Redesigning a nanobody against a plant Vps4 regulator

The target is the Regulator of Vps4 activity in the MVB pathway protein from Lamiales, or possibly one domain of it.

Target sequence: MLASLAISRIAIIKNLHTVKCSQAESDVIQLLKLGHQNQAIVRVEQVIKEQNILDAYVLIENYCYLLVERAEMVKNSRECPAELKETVSTLIFAASRCADFPELQEIRVLFTSKFGKEFAKSSVELENNCTVYPKMIQRFSTQQPSLESRQNLLKQIAKHNGITLQLDHDEVFDISNTVKQKDEQLHMHTSNE

Starting nanobody, numbered sequentially along the chain: QVQLVESGGGLVQAGGSLRLSCAVSGRTFSLLAVGWFRQAPGKEREFVAGINWYGGTSYVADSAKGRFTISRDNAKNSVYLQMDSLKPEDTALYYCAAGEAASTSRWRREEYWDYWGQGTQVTVSS

Here is the predicted structure of the unmutated complex.
Amino acid sequence: MLASLAISRIAIIKNLHTVKCSQAESDVIQLLKLGHQNQAIVRVEQVIKEQNILDAYVLIENYCYLLVERAEMVKNSRECPAELKETVSTLIFAASRCADFPELQEIRVLFTSKFGKEFAKSSVELENNCTVYPKMIQRFSTQQPSLESRQNLLKQIAKHNGITLQLDHDEVFDISNTVKQKDEQLHMHTSNE
Amino acid sequence: QVQLVESGGGLVQAGGSLRLSCAVSGRTFSLLAVGWFRQAPGKEREFVAGINWYGGTSYVADSAKGRFTISRDNAKNSVYLQMDSLKPEDTALYYCAAGEAASTSRWRREEYWDYWGQGTQVTVSS
Repeated sequence: MLASLAISRIAIIKNLHTVKCSQAESDVIQLLKLGHQNQAIVRVEQVIKEQNILDAYVLIENYCYLLVERAEMVKNSRECPAELKETVSTLIFAASRCADFPELQEIRVLFTSKFGKEFAKSSVELENNCTVYPKMIQRFSTQQPSLESRQNLLKQIAKHNGITLQLDHDEVFDISNTVKQKDEQLHMHTSNE
Repeated sequence: QVQLVESGGGLVQAGGSLRLSCAVSGRTFSLLAVGWFRQAPGKEREFVAGINWYGGTSYVADSAKGRFTISRDNAKNSVYLQMDSLKPEDTALYYCAAGEAASTSRWRREEYWDYWGQGTQVTVSS
């Protein structure tokens, strides 16, 4: 029951973020058409963030479908079944990071009651032996996307829209820092792969 | 240890049909999507179709839409690509791939897919 209600809410959330992602990508395309490549590299960060949010909710949705399929196994077990530890712990983790998802909060409460506070705490706090799926942790990370990731996505967007880029790693990096100085924030530069 | 084994390739006349199978062993629950790619001689590998294990969300590339159908059998840990109305242009080495259940917009990117099979040859004669 709760898993089905969560799936229904996820459809609404995904639609919202699909629109936000499309709007962010459209903004990037317009900046590229105007030759504002420095501003485009900054704005593409929002595209990456929206894609990560969508990916997180797709994962939550798929875990909820698995719970529906394995409902009797969950119901009949006193301890979390080994094959469902990743699913249950990852949903508890996601619930701790999604304040405005009441159906997911109810799932967290149910699993905490059924499988115990220690299991739930280890999932929320990411203790050493937790079974939370690492990519879900990445999807909810607040770290800024790397310059390399932003450059790669910008290149893909430009290619799909027939826009020629003149990007140099050093030149783009310097200009990106200059544009972001208006916000008085430092951007993290990380390698992709 | 995840392994993907494709089967069902072969020689078929234009207009004919084939069904490819991908058996997934060692699957974890985090490995939520399976897709098919193909590579024709002298061309880059391209996405053909993908499906989530749970919920059944699927997507077929425009070049195959209406002719190819992707399906799954969770009990057998297998995914199938039904290919109908085959054309000589469909001649390629077909790869099964597996990865997490991201949005379908990411499925065209080879970087998304963590595991790959060895491929099965499909040859469509005119």

All structures and outcomes here are model predictions, and none comes from an experiment.

1. Y54I/R109G is predicted to be neutral, so the starting design remains the current lead. In the binder's CDR2, Tyr54 rests against target Leu66 and Glu69, whereas isoleucine meets Tyr65 as the nanobody shifts. Arg109 in CDR3 only grazes the target, so glycine has little contact to lose. Binder Ser30 leaves target Tyr133, while framework Glu44 gains a salt bridge to target Lys159, and these changes may offset each other.

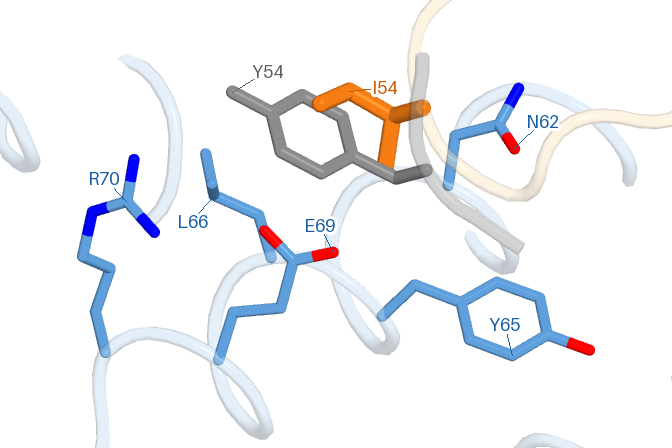
Y54I near target Tyr65, Leu66 and Glu69, with the old side chain gray, the new one orange and target residues blue. Only one of the repeated predictions is pictured each time, with dashes for its possible hydrogen bonds; only those that persist from model to model count as bonds in the text.

2. S30Y/Y54S leaves the modelled chance of binding about the same and is not kept. CDR1 position 30 trades target Tyr133 for Leu66, and the small serine at 54 moves from Leu66 and Glu69 to Tyr65. Binder Glu100 loses its salt bridge to target Arg139, though contacts form elsewhere. The new tyrosine may be covering greasy surface that the old one vacates.

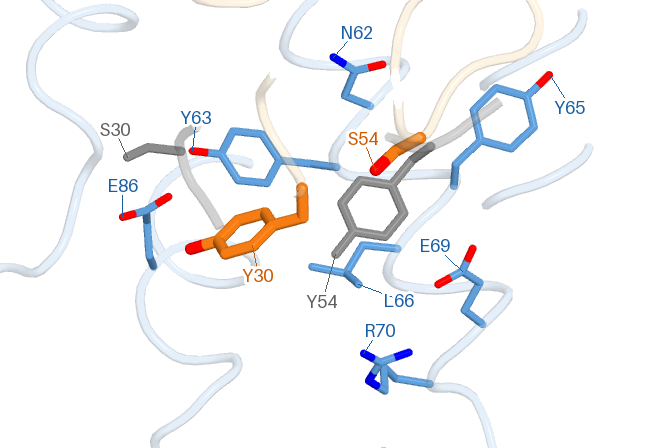
Y54S and S30Y with target Tyr65, Leu66, Glu69 and Glu86.

3. F29V/E100D is predicted to be beneficial and becomes the current lead. In CDR1, valine gives up the contacts of Phe29 with target Leu66 and Glu83. In CDR3, the shorter Asp100 still lies against target Tyr133 and Lys135, hydrogen bonding to the first and forming a salt bridge with the second, but loses the bridge to Arg139. Binder Arg109 settles against target Gln156. The contacts do not readily explain the gain, and neither replacement can take the credit alone.

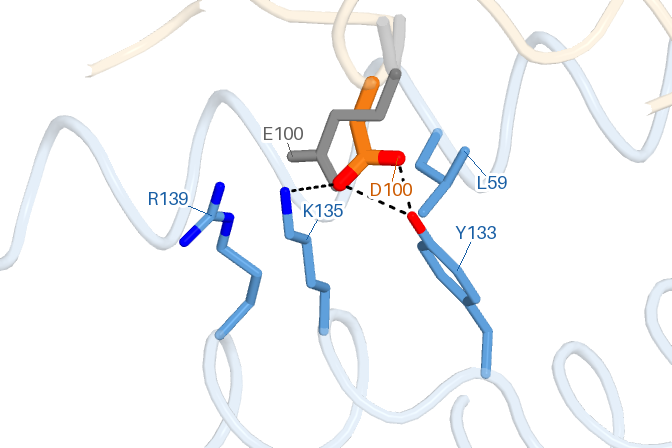
E100D beside target Leu59, Tyr133, Lys135 and Arg139.

4. D100W makes binding less likely, by the model, and is dropped. The variant cannot be placed reliably on the target. Tryptophan is bulky and uncharged, so it cannot reproduce the aspartate's salt bridge to target Lys135, and it may crowd Tyr133. This positively charged patch appears to want an acid.

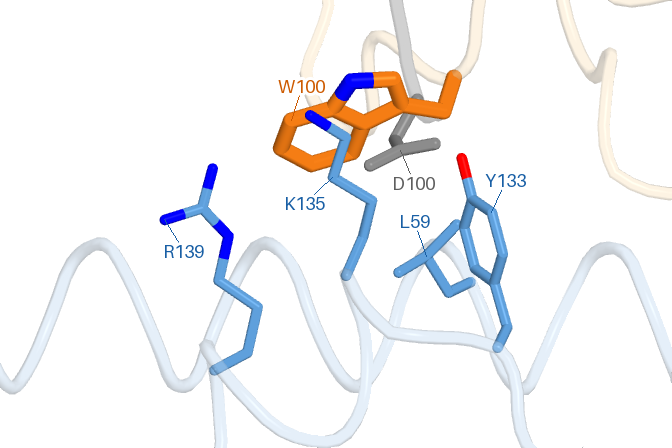
D100W with target Tyr133, Lys135 and Arg139.

5. Y54R/S105W is predicted to be neutral, leaving the current lead in place. Binder Arg54 keeps the tyrosine's contact with target Tyr65 and turns a hydrogen bond to Glu69 into a salt bridge. In CDR3, Trp105 reaches target Gln51, where serine had no lasting partner. However, the nanobody moves and its Asp100 loses hold of target Lys135, perhaps cancelling the gains.

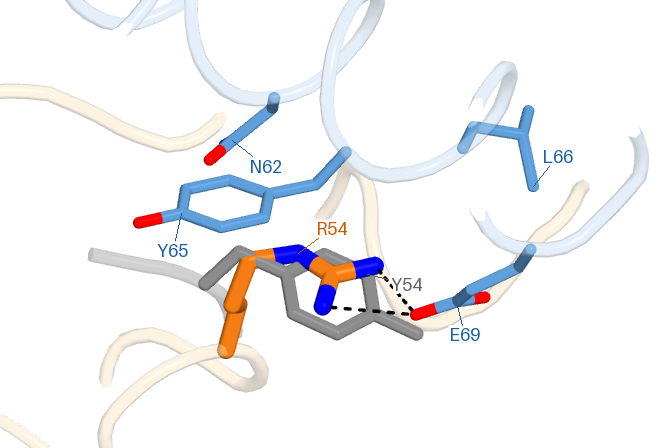
Y54R near target Asn62, Tyr65, Leu66 and Glu69.

6. With S30M, the model sees no real change, and the replacement is not adopted. Binder Ser30 only brushes target Asn62 and Leu66, while methionine lies properly against Leu66. Neighboring Leu31 meets target Asn62 as the binder adjusts. Methionine suits a leucine surface chemically, but as in variant 2, reaching Leu66 from here brings no net benefit.

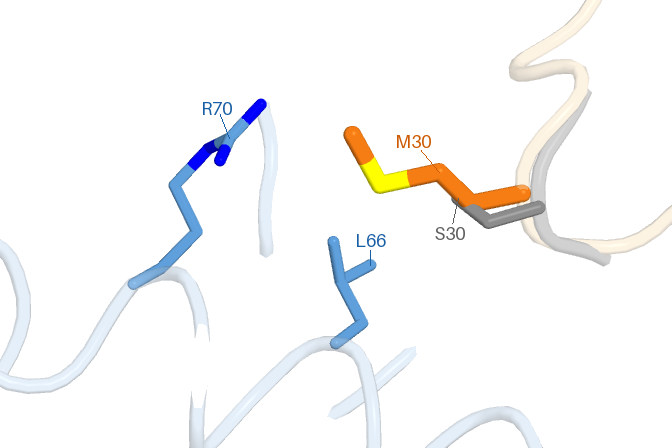
S30M next to target Leu66 and Arg70.

7. The model finds R27F deleterious, so CDR1 keeps its arginine. Arg27 forms a salt bridge with target Glu86 and leans against Tyr133, whereas phenylalanine holds on to neither. Arginine probably fits because it offers both a long stem to lay along a ring and a positive tip to pair with an acid.

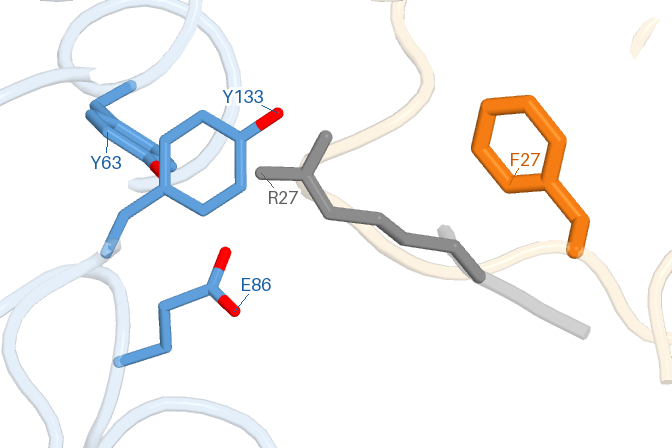
R27F with target Tyr63, Glu86 and Tyr133.

8. L31F/Y54K is much less likely to bind, by the model, and is discarded. In the current lead, binder Leu31 sits against target Tyr63, and Tyr54 touches Tyr65 and hydrogen bonds to Glu69. The variant has no dependable docked position. Since position 54 accepted a positive residue in variant 5, crowding by the larger Phe31 is a plausible cause, although the two replacements are not separated.

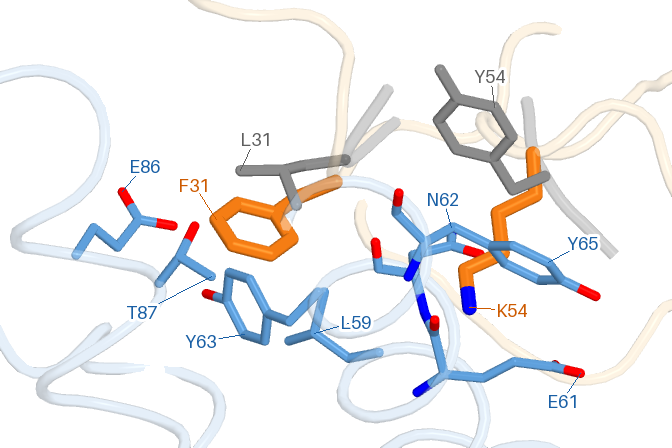
Y54K and L31F, overlaid on the earlier design's pose, with target Glu61, Asn62, Tyr63 and Tyr65.

9. Y54N/D100R is predicted to be strongly deleterious and is set aside. Again, the model finds no convincing placement. Asparagine removes the binder ring that meets target Tyr65 and Glu69, while Arg100 puts a positive charge where aspartate paired with target Lys135. Repulsion from Lys135 and nearby Arg139 would fit the result of variant 4, though Asn54 may contribute.

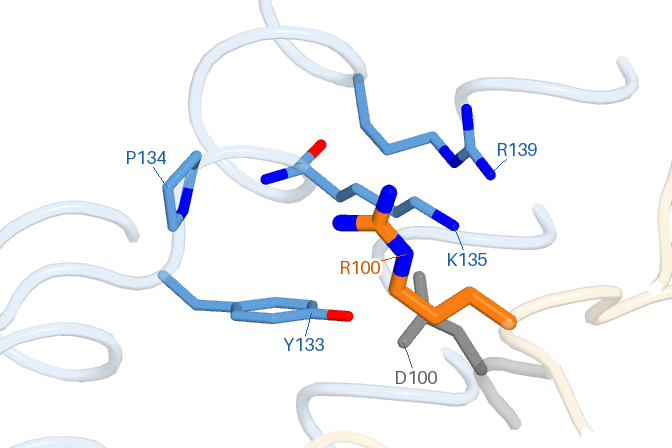
D100R, overlaid on the earlier design's pose, near target Tyr133, Lys135 and Arg139.

10. N52R is more likely to bind, by the model, and takes over as the current lead. At this CDR2 position, both asparagine and arginine merely skim target Val58, and binder Asp100 loses its close fit against target Lys135. The gain belongs to this replacement, but the contacts do not account for it. A longer-range attraction to acidic target residues such as Glu61 is one possibility.

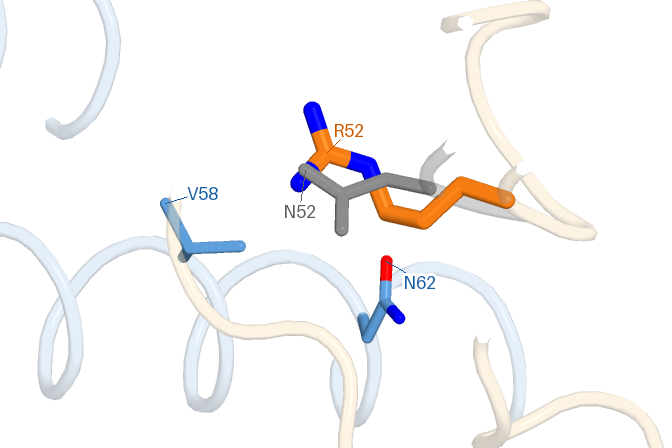
N52R beside target Val58 and Asn62.

11. A102M/R106N is predicted to be deleterious and is not carried forward. Both CDR3 positions face target Asp55. Ala102 fits against it, while the larger methionine only grazes Asp55 and Val58 in a shifted complex. Arg106 touches target Gln51 and forms a salt bridge with Asp55, whereas asparagine offers only a hydrogen bond to Asp55. The lost charge pair, the added bulk or both could be responsible.

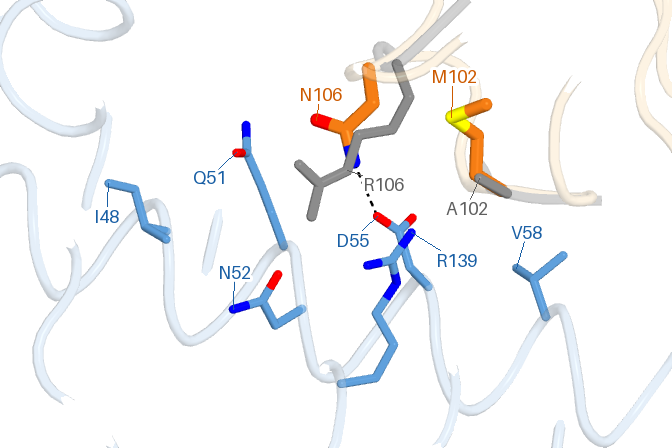
R106N and A102M with target Gln51, Asp55 and Val58.

12. L31I/E111D comes out neutral in the model, and the current lead stands. Binder position 31 has no stable contact in either design, and the shortened acid at CDR3 position 111 just reaches target Gln156. As the nanobody resettles, its Ala102 meets target Val58 and its Tyr112 meets Asp55, but its Tyr54 lets go of Glu69. The exchange seems roughly even.

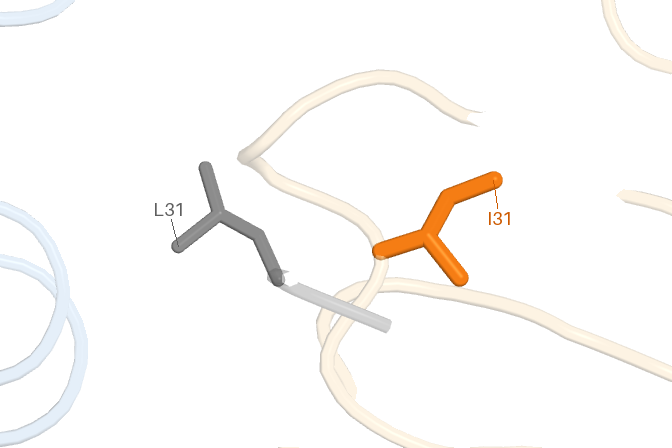
L31I, with the old binder overlaid on the new pose and no target residue near enough to draw.

13. S105L/E111D is predicted to be beneficial, and both replacements enter the current lead. Where binder Ser105 had no consistent contact, leucine nestles against target Leu54, Asp55 and Val58. Asp111 only brushes target Lys135. The binder shifts, with Arg27 bridging to target Glu86 and Asp100 meeting Leu59. Covering the hydrophobic Leu54 and Val58 is the likeliest explanation, especially as E111D was part of a neutral variant, but S105L is not tested alone.

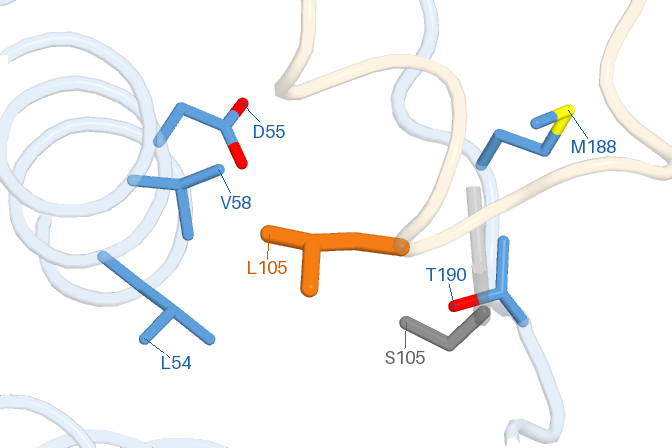
S105L, with the old binder overlaid on the new pose, near target Leu54, Asp55 and Val58.

14. By the model, L31I/R108L is less likely to bind, and it is dropped. In the current lead, binder Leu31 lies against target Tyr63 and Leu66. The variant docks differently, with Ile31 making a backbone hydrogen bond to target Asn62 instead. In CDR3, Arg108 has no regular partner, and leucine only skims target Gln156. Either replacement could be behind the new orientation.

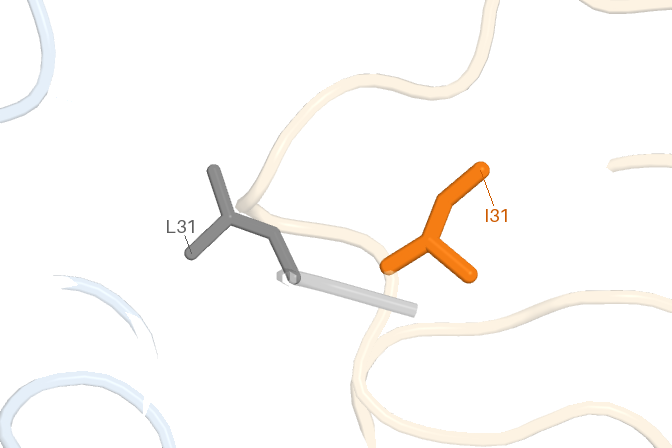
L31I, shown with the old binder laid over the new pose; no target residue is within drawing range.

15. S30P/L31I is predicted to be strongly deleterious, so the current lead is unchanged. Binder Pro30 touches target Glu86, where serine only brushed Asn62, Leu66 and Arg70, but Ile31 loses Tyr63 and Leu66. Despite new contacts elsewhere, the binder also gives up the links from Arg27 to target Glu86, Asp100 to Leu59 and Leu105 to Val58. Proline restricts the backbone and isoleucine branches close to it, so together they may reshape CDR1.

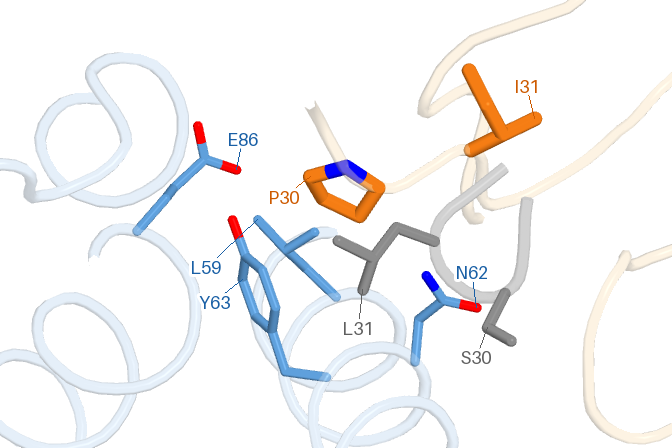
S30P and L31I, with the old binder overlaid on the new pose, near target Asn62, Tyr63 and Glu86.

16. L31I/T104K sharply lowers the modelled likelihood of binding and is not kept. Neither threonine nor lysine at CDR3 position 104 engages the target, and Ile31 again fails to hold target Tyr63 and Leu66. Neighboring CDR1 residues find new partners, but binder Arg27 loses target Glu86, Asp100 loses Leu59 and Ala101 loses Asn62. The recurring pattern points toward Ile31, without clearing the lysine.

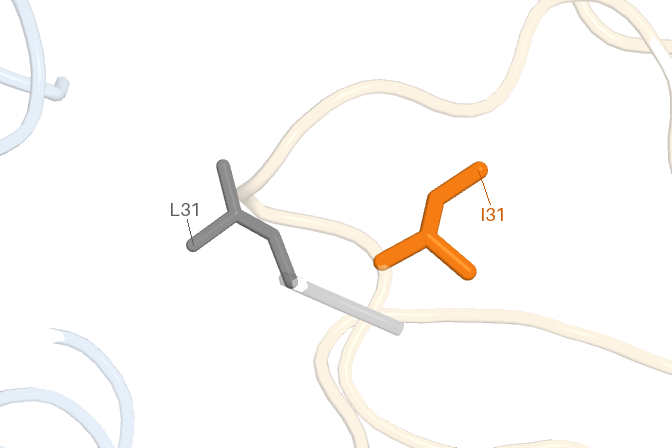
L31I in an overlay of the old binder on the new pose, with no target residue close enough to show.

17. For L31I/V34T, the prediction is strongly deleterious, and the current lead stays. Binder position 34 makes no lasting target contact with either side chain, so a polar threonine might act through the loop's own structure. Ile31 is detached from target Tyr63 and Leu66. Binder Val29 and Ser30 gain contacts, while Arg27, Tyr54 and Asp100 lose target Glu86, Tyr65 and Leu59, respectively. Leucine's shape seems to matter once it occupies this patch, which it did not in the design behind variant 12.

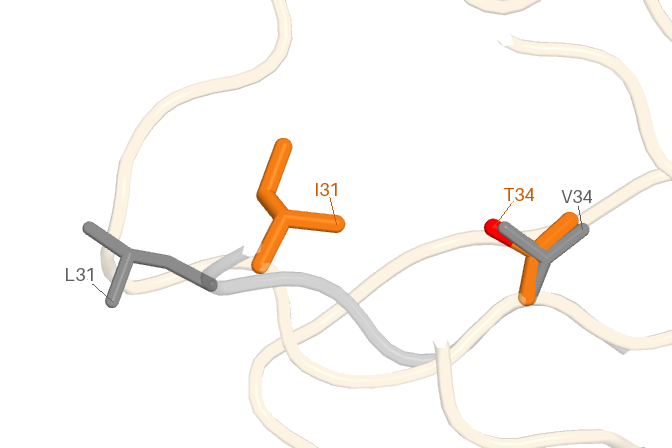
L31I and V34T, with the old binder overlaid on the new pose and no target residue near enough to draw.

18. R108L alone is predicted to be deleterious and is left out. Neither side chain has a steady hold on the target, yet the binder moves. Although it gains some contacts with target Asp55 and Val58, its Leu105 leaves Leu54 and Val58, and its Asp100 leaves Leu59. Arg108 may help position CDR3 indirectly. This replacement could also account for the loss in variant 14 without help from L31I.

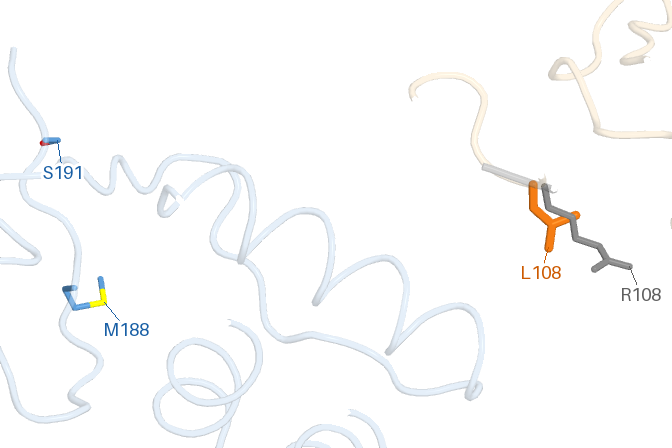
R108L near target Met188 and Ser191.

The best design overall is variant 13, which carries F29V/N52R/E100D/S105L/E111D. It is predicted to be far more likely to bind than the starting nanobody, with moderate confidence in the modelled interface.

Final sequence: QVQLVESGGGLVQAGGSLRLSCAVSGRTVSLLAVGWFRQAPGKEREFVAGIRWYGGTSYVADSAKGRFTISRDNAKNSVYLQMDSLKPEDTALYYCAAGDAASTLRWRREDYWDYWGQGTQVTVSS

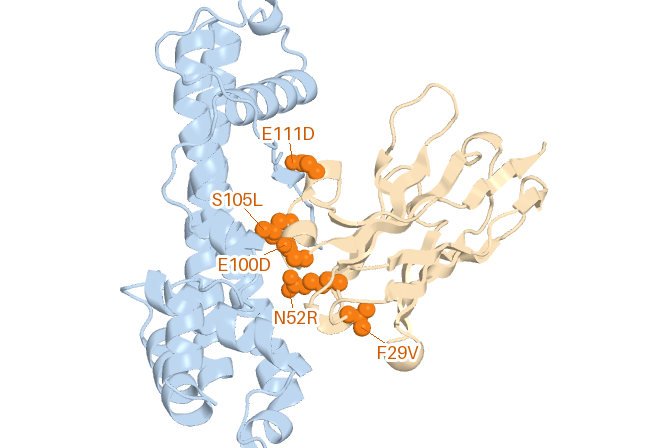
The final complex, with the target pale blue, the binder pale orange and side chains that differ from the start as orange spheres.

The predictions favor a binder that matches this target's charges and covers its small hydrophobic patches. In CDR3, that means an acid at 100, which in the final model meets target Tyr133, Arg139 and Leu59, while binder Asp114 pairs with Lys135. It also means a leucine at 105 over target Leu54 and Val58, and probably a small residue at 102 and arginine at 106, both facing target Asp55. Binder Ala101, Arg109 and Tyr112 add contacts with target Asn62, Gln156 and Asp55, respectively.

Outside CDR3, the model favors arginine at 27 for target Glu86 and Tyr133, leucine at 31 for Tyr63 and Leu66, and arginine at 52, which ends up in a salt bridge with Glu61. Framework Glu44 pairs with target Lys159. Binder Tyr54 covers target Tyr65 and Glu69, though several substitutes appear in neutral variants.

The predictions argue against tryptophan or a positive charge at binder position 100, phenylalanine at 27 and leucine at 108. Less certainly, since they come only in pairs, they also discourage proline at 30, phenylalanine or isoleucine at 31, threonine at 34 and lysine at 104. A new contact is worth little here if the shift that comes with it breaks established ones.